Mutations in a nanobody against a cyanobacterial TIGR03792 family protein

The starting design was a nanobody that laid its CDR3 loop across helices and strands of the target, a cyanobacterial protein of the TIGR03792 family, while CDR1, CDR2 and part of the framework rested along a helix. All structures and outcomes here were computed rather than measured, and real binding may differ.

Target: MVIEFLRIEVTAQYREQYLQLDREIWTTALAKCPGFISKEVLLNPNKPAEVILIIRWASREEWKSTSCQLLAEVEAQFALATGSIHHQIIESVEYQVIAQ

Starting design: EVQLVESGGGVVQPGGSLRLSCAASGFTDDFDIMYWYRQAAGIERELIASIVTGGKSLYVDSVKGRFTISRDNSENTMYLQMNSLRAEDTGLYYCARFPLDPDRPSTYPDRENLYWGQGTLVTVSS

Computed backbone of the complex, before any changes:
């Protein structure tokens, strides 16, 4: 199992709207992808302009096999829907999950 | 070296038409998203249209029905046909390109990795 960790900076005033669009567009699309397990959204109460996404994939191979056509269509839709809402990936990390 | 070069901007009266071009060179990726953005004085750039490899295009409501994005892959050129121009369409128009790669570091595209042209000015005035 592999985890995508994304730290996203987003305008605090529009964070709730950003998360609604992210759920409707990105989460909906990812839920249909082979190997997608789950997506969790983390909010730090002391950082109102920050969102963390935790995306779990069954394998790195399945994660990387997601169609470029699908990703492009989802991003194009998301970019138009979010409009002028500032959002930026400020950290992106891959983790391998190991048993303890 | 990768480049995006816009052309076709100018001065036009309200109700007029312009066709913008974006010539792309130096790109080796087979798949991308291409965009048109515009920037009025004193505000941030706004996305107005996008086109994905394979030809699907999307528009913001303010230009839908008036603007048409298209691309000619044989000439590596994207176009924006702008009809029924209005004063509020005045601004600097940028093309942008996001190459998509299966080996990308994240599922979400990082917009800081966009390639940008230098812009072409459109002035709609009577």
């Amino acid at each position: 199992m592999v985890i995508e960790f994304l730290r996203i900076e987003v305008t605090a005033q529009y964070r709730e709207q950003y998360l609604q669009l992210d759920r409707e567009i990105w989460t909906t699309a990812l839920a249909k992808c082979p190997g997608f397990i789950s997506k969790e959204v983390l909010l730090n109460p002391n950082k109102p302009a920050e969102v963390i996404l935790i995306i779990r994939w069954a394998s790195r191979e399945e994660w990387k096999s997601t169609s470029c056509q699908l990703l492009a269509e989802v991003e194009a839709q998301f970019a138009l829907a979010t409009g002028s809402i500032h959002h930026q990936i400020i950290e992106s990390v891959e983790y391998q999950v190991i048993a303890q | 070296e990768v480049q995006l070069v816009e052309s076709g901007g100018g001065v036009v009266q309200p109700g007029g038409s312009l066709r913008l071009s974006c010539a792309a060179s130096g790109f080796t990726d087979d798949f991308d998203i291409m965009y048109w953005y515009r920037q009025a004085a004193g505000i941030e750039r706004e996305l107005i249209a996008s086109i994905v490899t394979g030809g699907k295009s999307l528009y913001v409501d303010s230009v839908k029905g008036r603007f048409t994005i298209s691309r000619d892959n044989s000439e590596n050129t994207m176009y924006l046909q702008m009809n029924s121009l209005r004063a509020e369409d005045t601004g600097l128009y940028y093309c942008a390109r996001f190459p998509l790669d299966p080996d990308r570091p994240s599922t979400y595209p990082d917009r800081e990795n966009l390639y940008w042209g230098q812009g072409t000015l459109v002035t709609v005035s009577s």

Numbering is sequential along each chain, not by an antibody scheme. Binder Thr107 and Tyr108 sat against target Trp26 and hydrogen-bonded to nearby side chains, while binder Ile33, Leu47, Val52, Leu58 and Val60 covered the helical face from target Ala72 to Leu80. Each mutant was made from the best design so far, the incumbent.

The first mutant combined F31Y, L100Q and T107V. Phe31 touched target Cys68, Leu100 touched Cys68 and Ala72, and Thr107 hydrogen-bonded to target Glu4 and Trp63. The variant's predicted grip on the target loosened. Tyr31 added target Gln69, but Gln100 made no lasting contact, and Val107 traded its side-chain hydrogen bonds for packing that included target Leu30 and Trp57. Either loss could have been responsible.

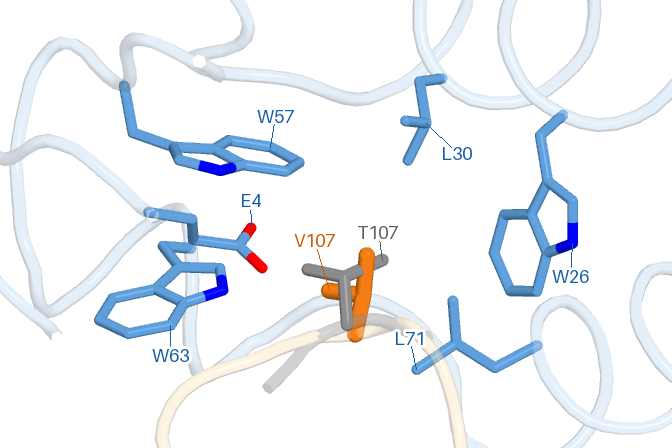
T107V near target Glu4, Trp26 and Trp63, with the old side chain gray, the new one orange and target residues blue. The close-ups each come from a single predicted structure, whose polar contacts are dashed; the text follows the consensus of the predictions, so the two can differ.

T107W alone replaced the threonine that bonded to target Glu4 and Trp63. With it engineered in, the target was expected to find the binder a looser partner. Trp107 lay against target Cys68 and Leu71, and the position's hydrogen bonds were gone, suggesting that bulk could not substitute for a small, well-placed hydroxyl.

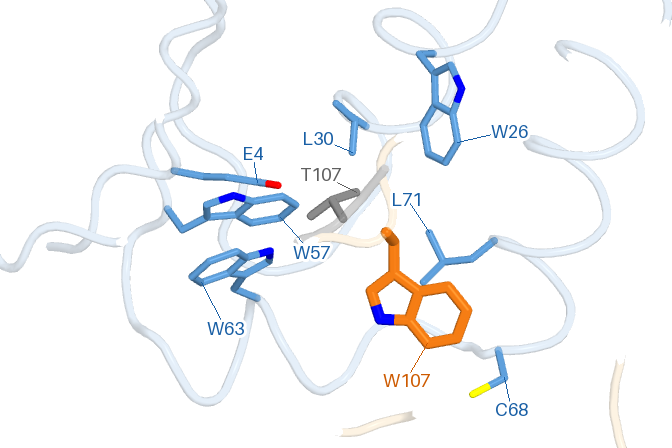
T107W among target Glu4, Trp63, Cys68 and Leu71.

L100F, S106R and D110I came together. Leu100 lay on target Cys68 and Ala72, Ser106 grazed target Glu4 and its surroundings, and Asp110 met target Ile89. According to the prediction, the set made the binder worse at holding the target. Phe100 kept only Cys68, Arg106 and Ile110 made little contact, and binder Arg104 and Thr107 lost hydrogen bonds to target Lys64 and Trp63. The larger side chains may have displaced the loop.

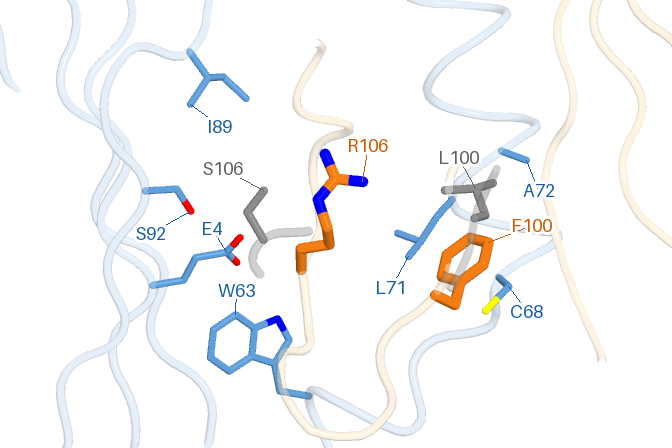
S106R and L100F with target Glu4, Trp63, Cys68 and Ala72.

V52N, P102D and T107I changed a valine on target Ala72, a proline on Cys68 and the threonine bonded to Glu4 and Trp63. Against the incumbent, they were predicted to leave a far poorer binder. The mutant could not be placed reliably on the target, so no contacts were available to explain the result.

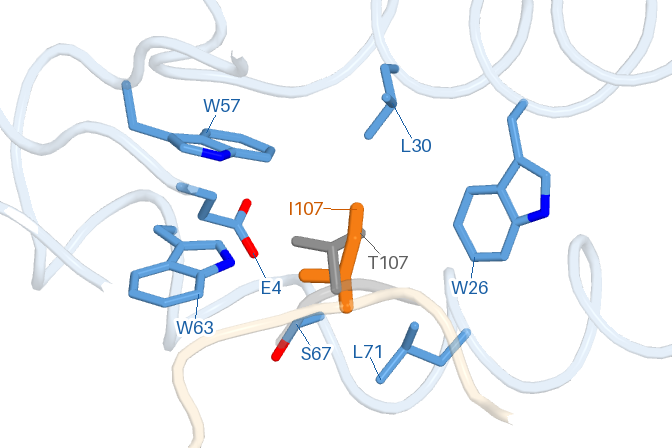
T107I with target Glu4, Trp26 and Trp63.

D103E lengthened an aspartate that only brushed target Lys64. With it, the modelled association seemed to hold, and the incumbent stayed. Glu103 found no steady partner, so this side chain probably contributed little in either form.

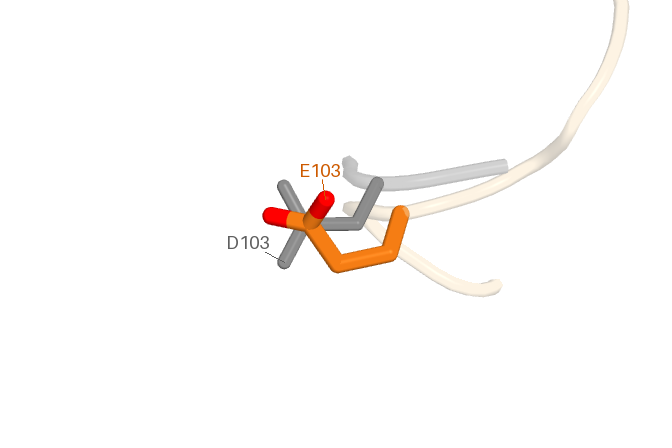
D103E, with no target residue close enough to draw.

L58A, R104E and P105Q followed. Leu58 covered target Ala76 and Gln77, Arg104 leaned on target Leu71 and bonded through its backbone to Lys64, and Pro105 skimmed that same lysine. The computed grip loosened. Ala58 and Glu104 kept only glancing contact, although Gln105 took over the backbone bond. Lost packing was a plausible cause, but no single mutation could be blamed.

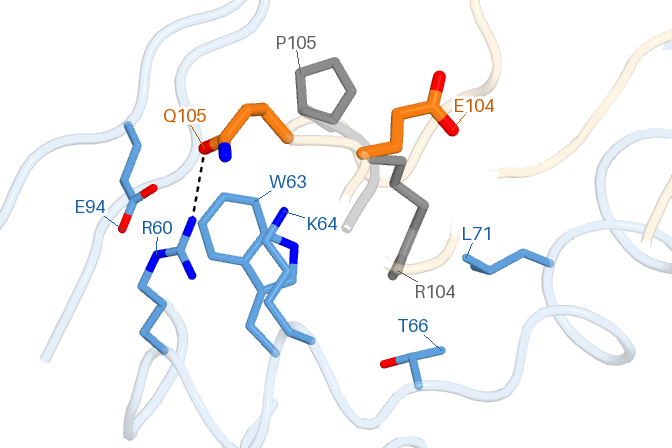
R104E and P105Q near target Trp63, Lys64 and Leu71.

L100I swapped the leucine on target Cys68 and Ala72 for its isomer. The target was predicted to find this binder a tighter partner, and it became the incumbent. Ile100 touched the same residues, so the contacts did not explain the gain. Branching nearer the backbone may have fitted these small side chains more snugly.

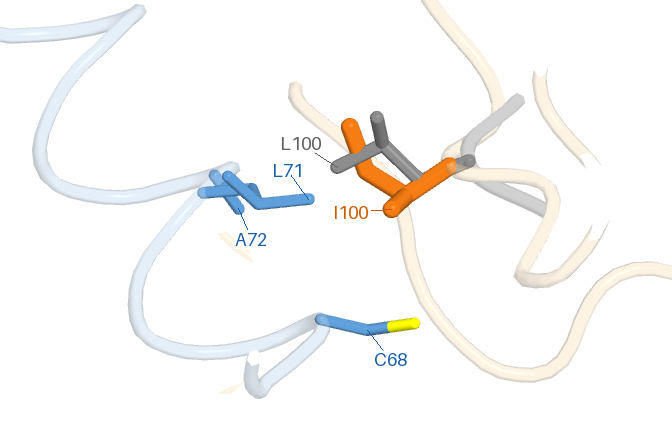
L100I against target Cys68, Leu71 and Ala72.

Y108M removed a tyrosine that nestled among target Leu6, Trp26, Leu53 and Ile55 and hydrogen-bonded to Asp22 and Lys39. According to the prediction, it made the binder worse at holding the target. Met108 touched target Leu6, Trp26 and Phe78 but formed no hydrogen bonds. The pocket appeared to need both a ring for its nonpolar walls and a hydroxyl for its charged residues.

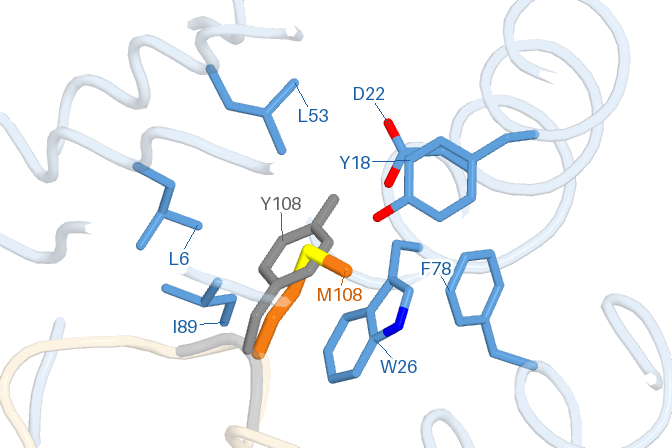
Y108M among target Leu6, Asp22, Trp26 and Phe78.

F31R, R104H and D110N were combined. In the incumbent, Phe31 touched target Cys68 and Gln69, Arg104 engaged target Trp63, Lys64 and Leu71, and Asp110 grazed target Ile89. The predicted result was a far poorer binder. Asn110 gained a hydrogen bond to the Ile89 backbone, but Arg31 and His104 largely disengaged, and binder Thr107 lost its bond to Trp63. Those losses presumably outweighed the gain.

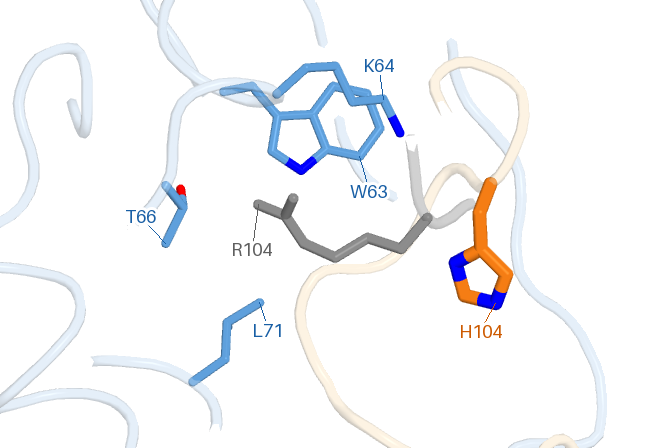
R104H beside target Trp63, Lys64 and Leu71.

V52A, I100T and D103E altered the valine on target Ala72 and Glu73, the isoleucine on Cys68 and Ala72, and the aspartate near Lys64. With them, the modelled association seemed to deteriorate sharply. Ala52 and Thr100 both left Ala72, although Glu103 formed a salt bridge with target Arg60. Since D103E alone had been neutral, thinner nonpolar packing on the helix was the likelier cause.

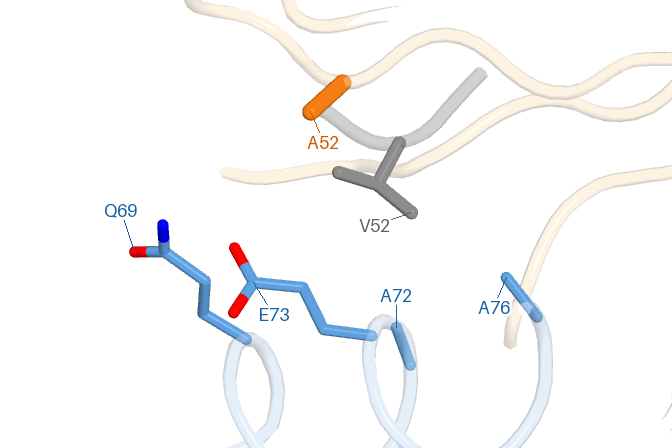
V52A facing target Gln69, Ala72, Glu73 and Ala76.

P109D replaced a proline resting on target Trp26 and Glu75. The predicted grip neither tightened nor loosened, and the mutation was not kept. Asp109 hardly met the target, but binder Phe98 and Arg111 settled onto target Glu75 and Ala79, perhaps compensating.

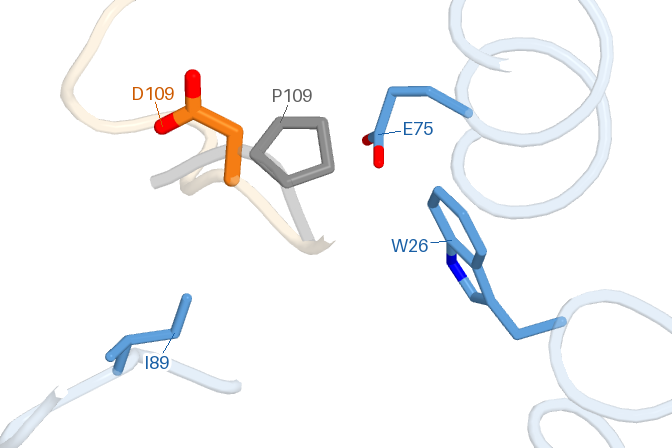
P109D near target Trp26, Glu75 and Ile89.

R111L changed an arginine in faint contact with target His87. With it built in, the target was expected to find the binder a looser partner. Leu111 gained packing on target Glu75, so the contacts did not account for the decline. Removing a positive charge near that acidic residue may have mattered.

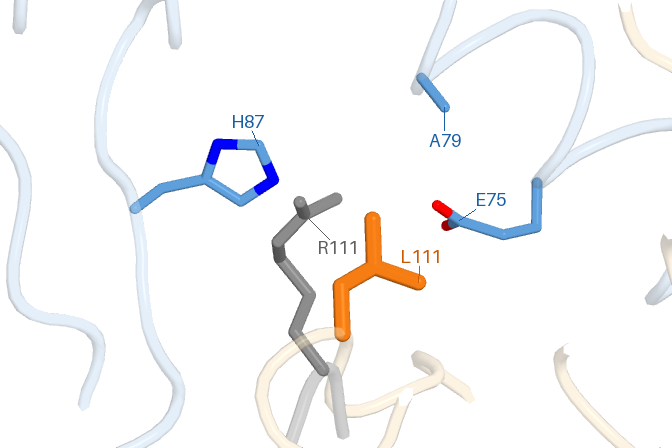
R111L with target Glu75, Ala79 and His87.

Y35K replaced a CDR1 tyrosine lying on target Ala79. According to the prediction, the binder became worse at holding the target. Lys35 formed a salt bridge with target Glu75 instead. Charged groups must shed water to pair, and this pair probably did not repay the loss of the ring's packing.

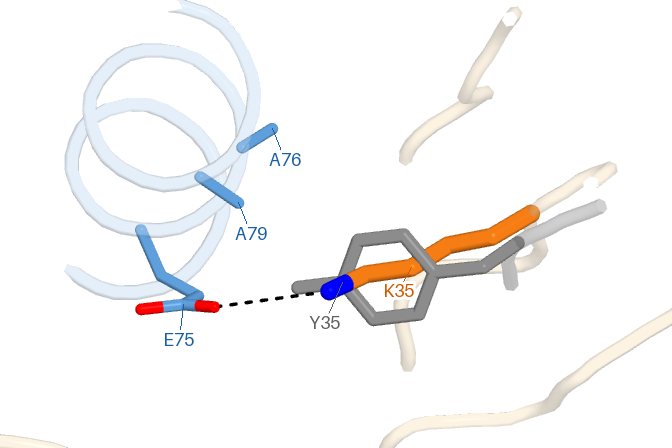
Y35K beside target Glu75, Ala76 and Ala79.

L58Y enlarged the leucine on target Ala76 and Gln77. Against the incumbent, it was predicted to leave the binder essentially unchanged, and it was not retained. Tyr58 also reached target Leu80, and binder Ser50 bonded to the Ala76 backbone, but extra contact here apparently added little.

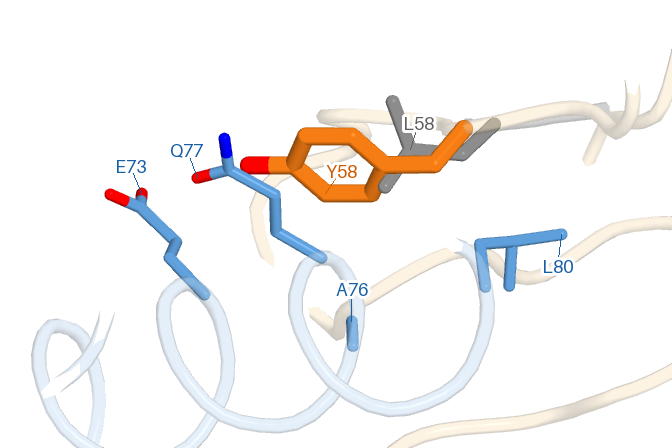
L58Y over target Ala76, Gln77 and Leu80.

F31T, L58T and E112N changed the phenylalanine on target Cys68 and Gln69, the leucine on Ala76 and Gln77, and a glutamate hydrogen-bonded to target Gln88. The computed association seemed to hold, leaving the incumbent in place. Thr31 kept Cys68 and Asn112 kept the bond, while Thr58 made only light contact. The ring at position 31 looked dispensable, though opposing effects could have cancelled.

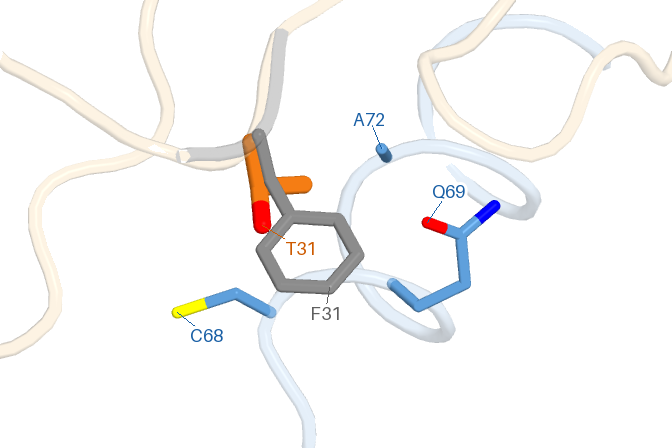
F31T near target Cys68, Gln69 and Ala72.

F31V alone shortened the same side chain on target Cys68 and Gln69. The predicted grip tightened, and this mutant, which also carried L100I, became the incumbent. Val31 kept only Cys68, and binder Arg104 gained a hydrogen bond to the backbone of target Thr66. A compact nonpolar residue may have let CDR3 settle more comfortably.

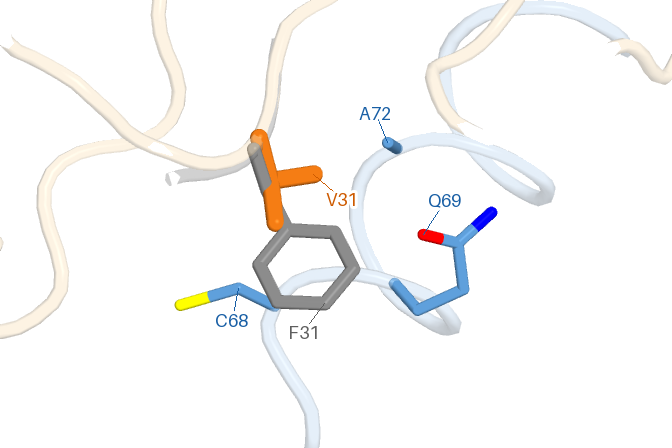
F31V near target Cys68, Gln69 and Ala72.

F98M, P109G and N113L were made together. Pro109 rested on target Trp26 and Glu75, while Phe98 and Asn113 had no persistent partner. The target was predicted to find this binder a tighter partner, and all three were kept. Met98 packed against Glu75, the Gly109 backbone hydrogen-bonded to it, and Leu113 stayed off the target. Glycine has a backbone NH that proline lacks, which may have helped, but so does aspartate, which had been neutral. Flexibility or the accompanying mutations could also have contributed.

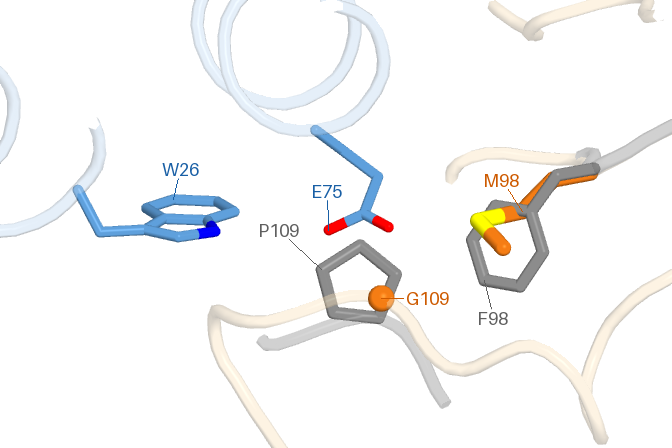
P109G and F98M with target Trp26 and Glu75.

That mutant was the best overall. It carried F31V, F98M, L100I, P109G and N113L and was predicted to bind far better than the start, with a confidently modelled interface.

Final design: EVQLVESGGGVVQPGGSLRLSCAASGFTDDVDIMYWYRQAAGIERELIASIVTGGKSLYVDSVKGRFTISRDNSENTMYLQMNSLRAEDTGLYYCARMPIDPDRPSTYGDRELLYWGQGTLVTVSS

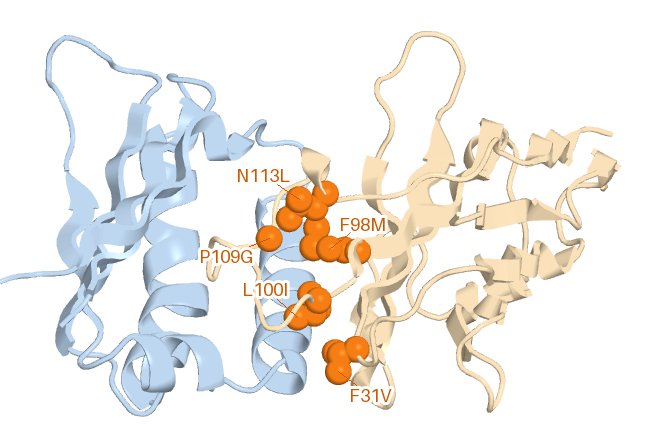
The final complex, with the target pale blue, the binder pale orange and side chains that differ from the start as orange spheres.

The predictions favored a CDR3 anchored by hydroxyl-bearing side chains: Thr107 bonding to target Glu4 and Trp63, and Tyr108 filling the Trp26 pocket while bonding to target Asp22 and Lys39. Around target Cys68 and Ala72 they favored compact, branched, nonpolar residues, namely binder Val31, Ile100 and probably Val52. Binder Tyr35 and Arg111 were worth keeping, as was probably Arg104, and Met98, Gly109 and Leu113 were favored as a set. Binder positions 58, 103 and 112 tolerated some change. The predictions argued against giving up the anchoring hydroxyls for nonpolar contact, and against trading packing on the helix for new salt bridges.